# Minibinder design against a phosphate ABC transporter substrate-binding protein

The target, a phosphate ABC transporter substrate-binding protein from Halioxenophilus aromaticivorans (possibly one domain of it): MLLTRQRYKRPRSMRLALLLSLYAWPVLAHSEKLYVIVNPTSGVEQLSKNEVVNIYMGRDQTLTRQLTALPIDINAEFPEKGLFYQRLINRDIAEVNSYWVRVMFSGNASPPREVDNYERVKSLIRNNQSTIAYVPEAVLNQLTPEDCKVVYVLNP

The starting 68-residue minibinder: DDDDDDDDDDEEERRKREFKKIVAQFKSFYRRTPDPDLRKKLLKLFKSEAQKKFGDLDGFDFDDLNLQ

The site centres on a target helix that presents the hydrophobic side chains of Trp100, Val101, Met104 and Phe105. Two binder helices cover it, the first using Ile22, Gln25, Phe26 and Phe29, the second a face running from Leu38 to Phe54. All structures and binding effects here are computed rather than measured, so they may not hold in the laboratory. Each variant is made from the current lead, initially the starting design.

## 1. R32H, F46Y and E49D

Predicted affinity is much lower. In the lead, binder Arg32 rests against target Glu114, while Phe46 and Glu49 both meet target Phe105 and Phe46 also covers Val101. A tyrosine hydroxyl may be hard to accommodate on that nonpolar patch, but the variant cannot be placed reliably, leaving the cause open.

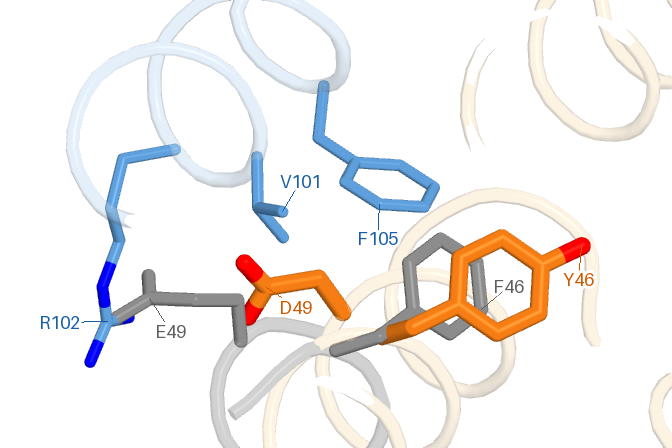
E49D and F46Y near target Val101, Arg102 and Phe105, with old side chains gray, new ones orange and target residues blue. Each close-up shows one of several predicted models, with close polar atoms joined by dashes; the text follows the consensus of the predictions, so the two can differ.

## 2. D7G, D8S and K16R

These mutations leave predicted affinity about the same, and the lead stands. All lie early in the binder's first helix, where neither the old nor the new side chains make lasting contact with the target.

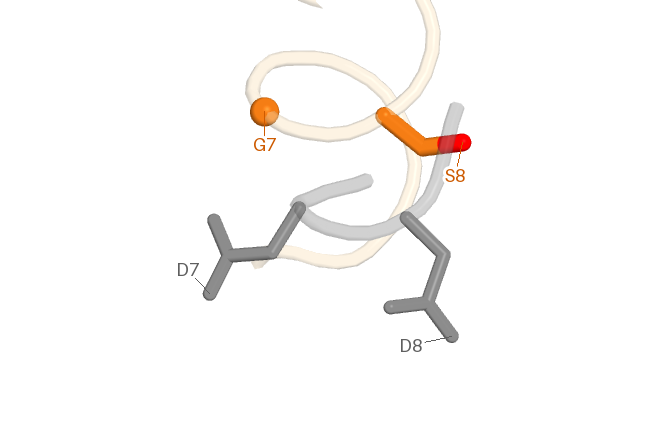
D7G and D8S, with no target residue close enough to show.

## 3. I22V and L45Q

This pair lowers predicted affinity. Binder Val22 still touches target Met104 and Phe105. Gln45 gains hydrogen bonds to target Ser98 and keeps Val101, but loses leucine's contact with Arg102. The new bonds may not repay the loss of nonpolar surface at the two positions.

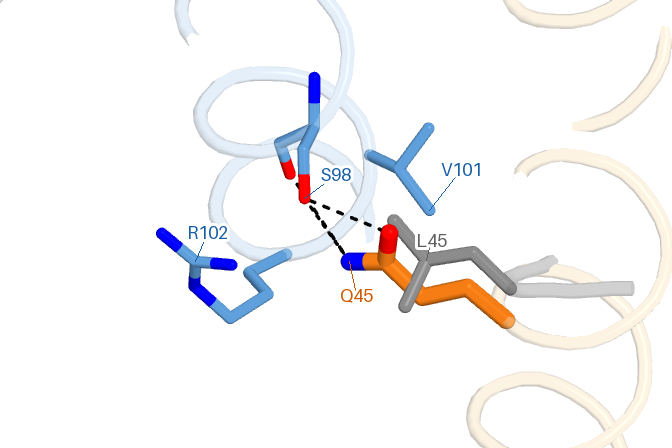
L45Q beside target Ser98, Val101 and Arg102.

## 4. P34L and F46Q

Predicted affinity falls sharply, and no dependable binding mode emerges. Binder Pro34 sits in a loop off the interface, whereas Phe46 covers target Val101 and Phe105. Putting a polar amide there is the likelier problem, though losing proline could also alter the loop.

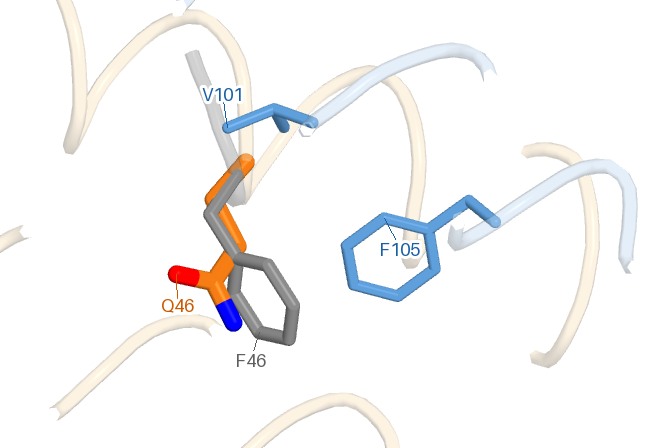
F46Q beside target Val101 and Phe105.

## 5. F46I and K53E

The variant has far lower predicted affinity, and its position on the target is uncertain. Isoleucine is hydrophobic but lacks the broad ring of binder Phe46. Lys53 hydrogen-bonds to the backbone of target Phe105, and a glutamate side chain could not serve as a donor. Either change may contribute.

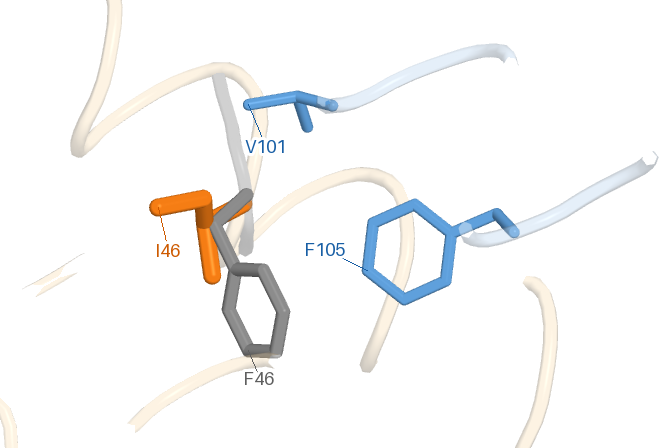
F46I next to target Val101 and Phe105.

## 6. F26M, P34E and F54P

Together these give much lower predicted affinity, with no trustworthy complex to inspect. Besides changing the loop, they remove the binder rings that meet target Val101 (Phe26) and Phe105 (Phe54). Proline also lacks a backbone NH and may distort the second helix.

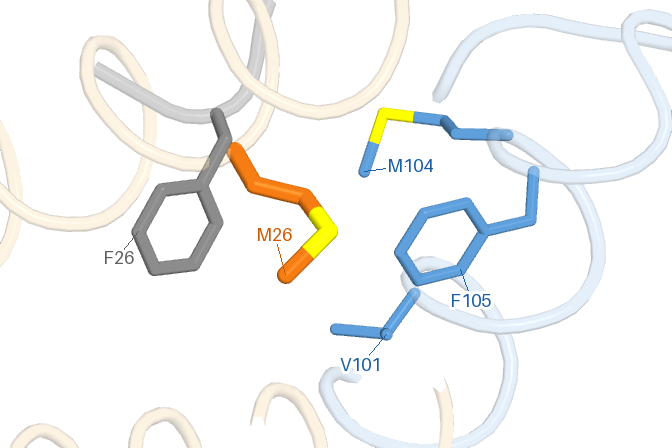
F26M near target Val101, Met104 and Phe105.

## 7. D1S and D9P

Predicted affinity is essentially unchanged, and neither mutation is kept. These binder positions have no stable contact with the target before or after. Even proline is tolerated at position 9, suggesting that the start of the first helix matters little to the interface.

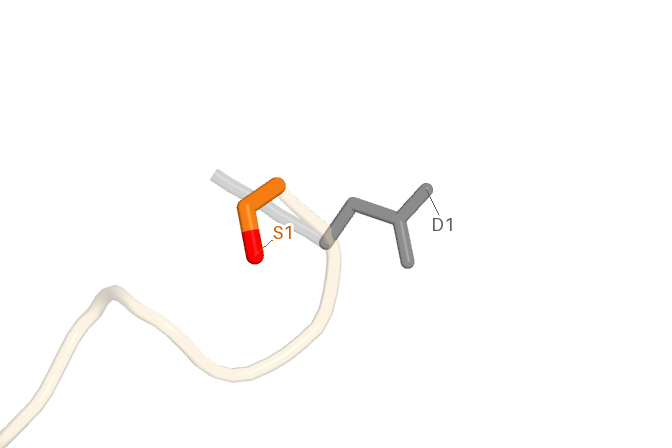
D1S, with no target residue within drawing range.

## 8. D4F and D64G

The variant is about level with the lead in predicted affinity and is not adopted. Binder positions 4, in the first helix, and 64, in the tail, remain off the interface, so the added ring finds no steady partner.

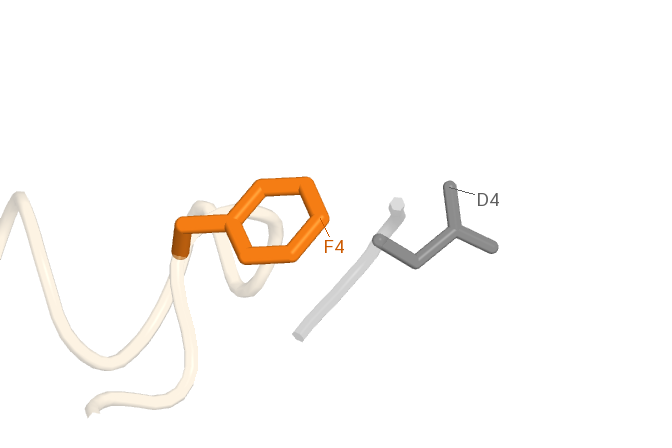
D4F, with the old binder overlaid on the new pose and no target residue nearby.

## 9. I22F, L42F and F54L

A large drop in predicted affinity follows. In the lead, binder Ile22 lies against target Met104 and Phe105, Leu42 against Asn97, and Phe54 against Phe105. Larger rings at 22 and 42 may crowd the interface, although the modelled complex is too uncertain to confirm this.

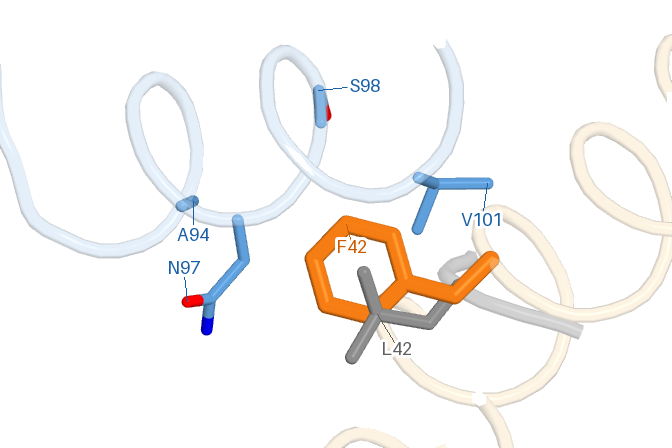
L42F among target Ala94, Asn97, Ser98 and Val101.

## 10. L38N and F54N

Predicted affinity barely moves, so the lead is retained. Binder Asn38 only grazes target Ala94, which leucine packed against, and Asn54 gives up the contact with target Phe105. Both original hydrophobic contacts therefore seem dispensable in the starting design.

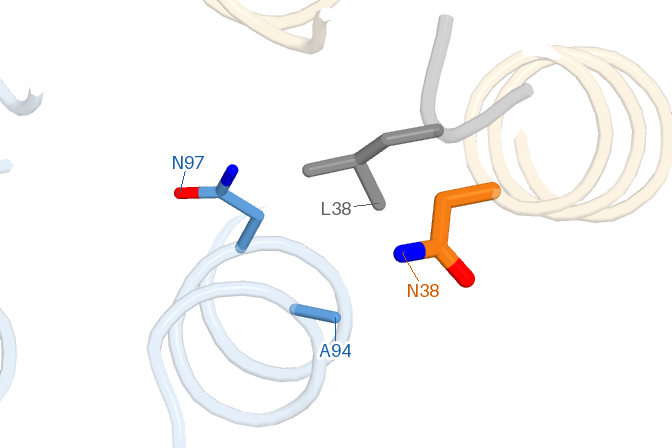
L38N near target Ala94 and Asn97.

## 11. F29L, R32F and L38K

Predicted affinity is higher, and this variant becomes the current lead. Binder Leu29 keeps target Asn97 and Met104 but loses Trp100. Phe32 retains target Glu114 and adds Asn75, while Lys38 has no settled partner. Binder Leu42 also gains contact with target Val101. The added packing may explain the rise, but no single mutation can take the credit.

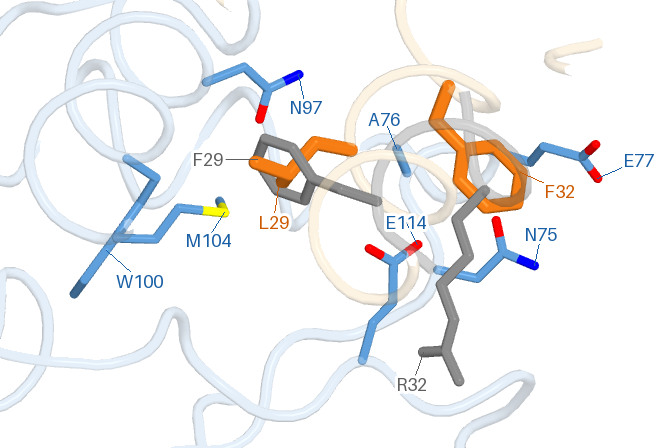
F29L and R32F with target residues including Asn75, Asn97, Trp100, Met104 and Glu114.

## 12. L45I and F46Q

This pair gives far lower predicted affinity and no credible bound arrangement. Binder Leu45 normally spans target Ser98, Val101 and Arg102, next to Phe46 on Val101 and Phe105. Every replacement of Phe46 so far accompanies a large loss, which suggests a need for that ring, although it is never changed alone.

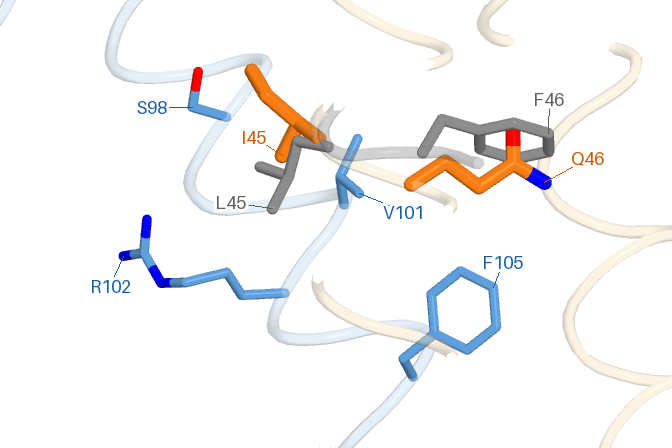
L45I and F46Q facing target Ser98, Val101, Arg102 and Phe105.

## 13. L29F and K53N

Predicted affinity rises, and both mutations pass into the current lead. The restored binder Phe29 regains target Trp100 and also reaches Pro111, plausibly because a ring fills this hydrophobic surface better than leucine. Asn53 still touches target Phe105 but lacks lysine's backbone hydrogen bond. Elsewhere, binder Ser28 gains a hydrogen bond to target Glu114 as Phe32 leaves it, and binder Gln25 loses one to target Ser110.

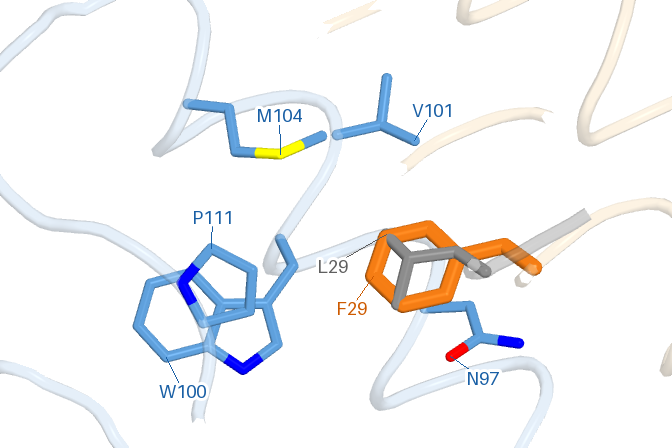
L29F among target Asn97, Trp100, Val101, Met104 and Pro111.

## 14. K21R and K38L

The result is much lower predicted affinity. In the current lead, binder Lys38 now forms a salt bridge with target Asp92 and lies against Ala94. Leucine keeps only the latter contact, and binder Phe32 loses target Ala76. Since position 21 stays off the interface, the missing charge pair is the likeliest cause.

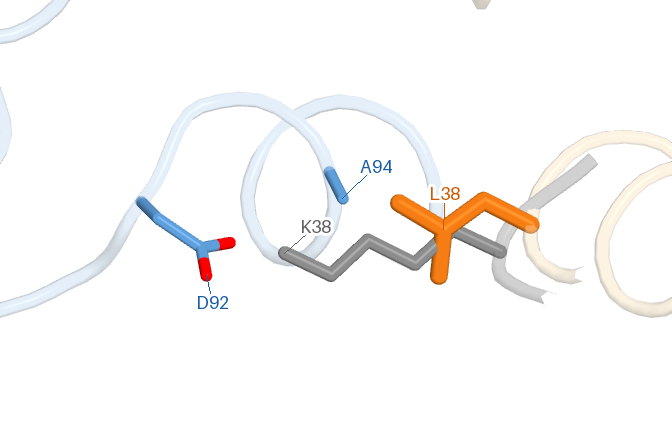
K38L beside target Asp92 and Ala94.

## 15. F19K and L42E

Predicted affinity is lower. Binder Phe19 touches target Phe105 in the lead, and lysine does not. Glu42 hydrogen-bonds to target Asn97 but leaves Ser98. The binder also loses its Lys38 salt bridge, its Ser28 hydrogen bond and the contact of Phe32 with target Ala76. New contacts from binder Gln25, Phe26 and Phe29 apparently do not compensate.

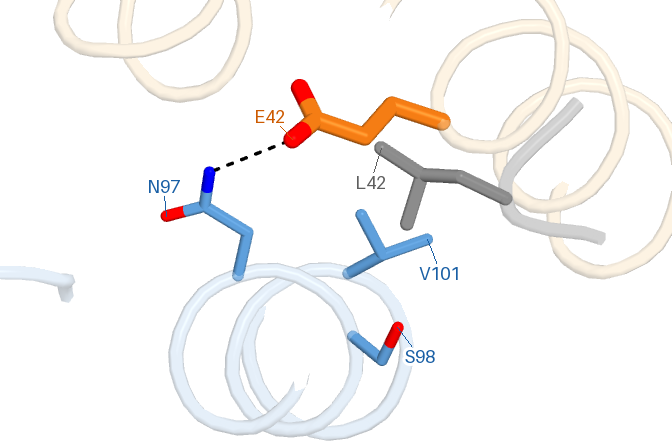
L42E near target Asn97, Ser98 and Val101.

## 16. F29Y, F32L and N53Y

These mutations lower predicted affinity greatly and leave the binding geometry unresolved. They add a hydroxyl to binder Phe29 beside target Trp100 and Met104, remove the ring lying on the target's Asn75 to Glu77 loop, and add bulk near target Phe105. Any of these could disturb the fit.

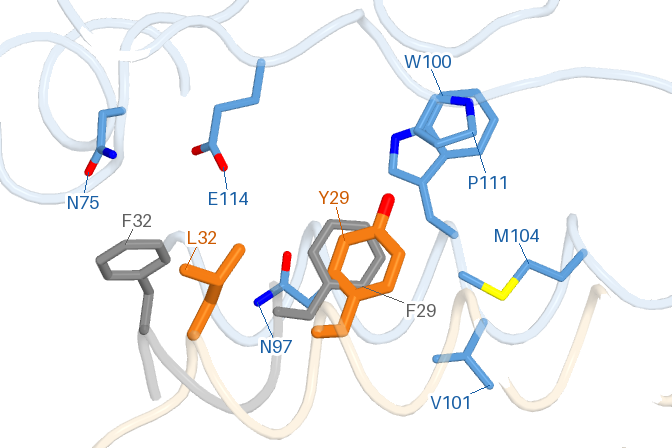
F29Y and F32L with target residues including Asn75, Trp100, Met104, Pro111 and Glu114.

## 17. Q25L and K38N

The variant has lower predicted affinity. Binder Leu25 preserves glutamine's contacts with target Met104 and Pro111, but Asn38 loses the salt bridge to Asp92 and scarcely reaches Ala94. Binder Ser28 and Phe32 also lose target Glu114 and Ala76, respectively. Asn38 may have been tolerated in variant 10 because there was no salt bridge to lose.

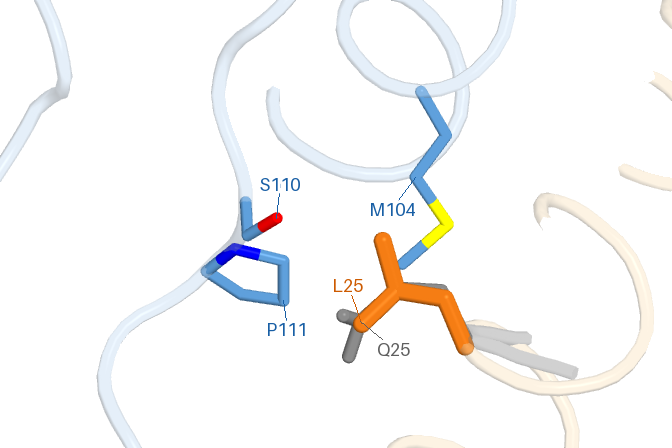
Q25L near target Met104, Ser110 and Pro111, with the old binder overlaid on the new pose.

## 18. F19Y and K44N

With this pair, predicted affinity is higher, making it the current lead. Binder Tyr19 meets target Phe105 as phenylalanine did, and position 44 in the second helix has no lasting target contact in either form. The contacts do not explain the gain.

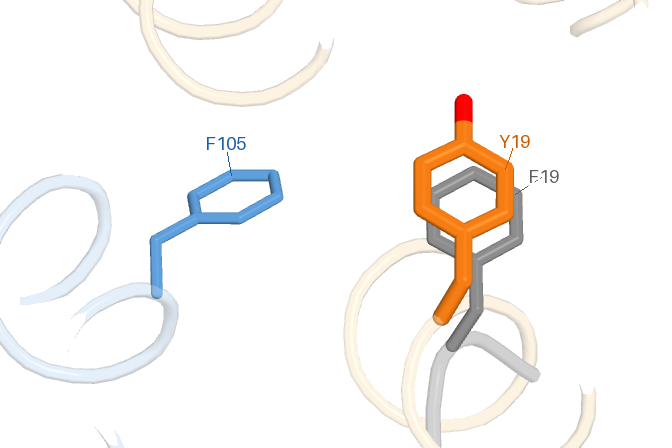
F19Y beside target Phe105.

## 19. I22F, L42I and A50W

Predicted affinity drops steeply, and the binder cannot be located with confidence. Binder Ile22 and Ala50 both adjoin target Phe105, so large aromatic replacements may overfill that space, consistent with I22F in variant 9. Isoleucine at 42 also changes the shape facing target Asn97 and Ser98.

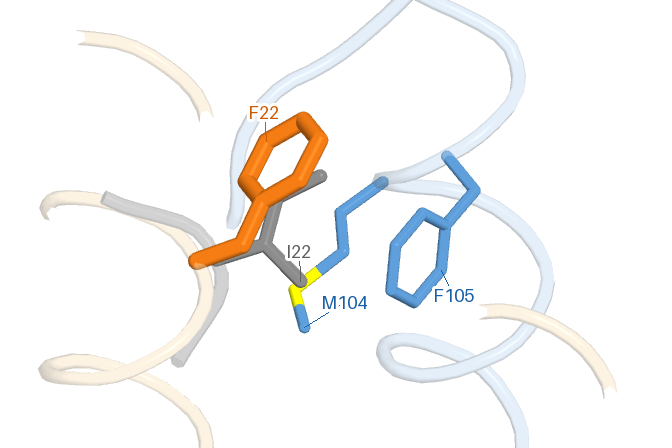
I22F next to target Met104 and Phe105.

## The final design

Variant 18 is the best overall: DDDDDDDDDDEEERRKREYKKIVAQFKSFYRFTPDPDKRKKLLNLFKSEAQKNFGDLDGFDFDDLNLQ

It differs from the start by F19Y, R32F, L38K, K44N and K53N, with position 29 back at phenylalanine. Its predicted affinity is far higher than that of the starting design, and its interface is modelled with confidence.

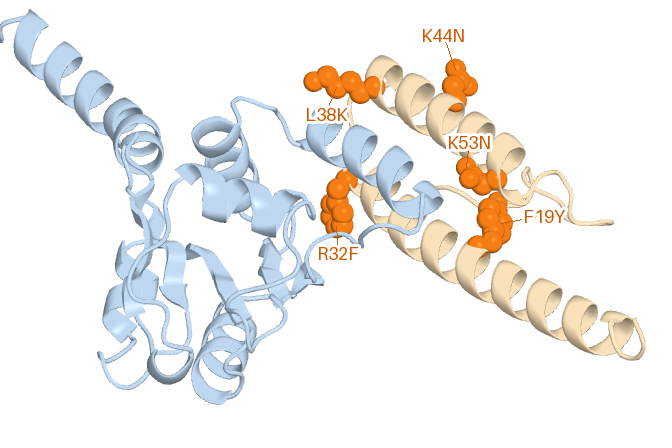
The final complex, with the target pale blue, the binder pale orange and side chains that differ from the start as orange spheres.

## What this target wants from a binder

The predictions favor a closely fitted hydrophobic face over target Trp100, Val101, Met104 and Phe105. Binder Phe26, Phe29 and Phe46 supply the rings, while Ile22, Leu42 and Leu45 provide medium-sized aliphatic side chains along the target helix. Tyr19, Glu49, Ala50, Asn53 and Phe54 help surround target Phe105, though Phe54 appears replaceable in the starting design.

At the edges, the predictions favor a positive charge at binder position 38 when it can reach target Asp92, and phenylalanine at 32 against target Ala76 and Glu77. The changes tried near the binder's ends make little difference.

The changes to avoid are replacing Phe46, putting large rings at 22, 42 or 50, making 42 or 45 polar, and introducing proline into the contact stretch of the second helix. Because every variant combines mutations, each of these preferences is an inference, with the most consistent support for keeping Phe46 and, once its salt bridge forms, Lys38.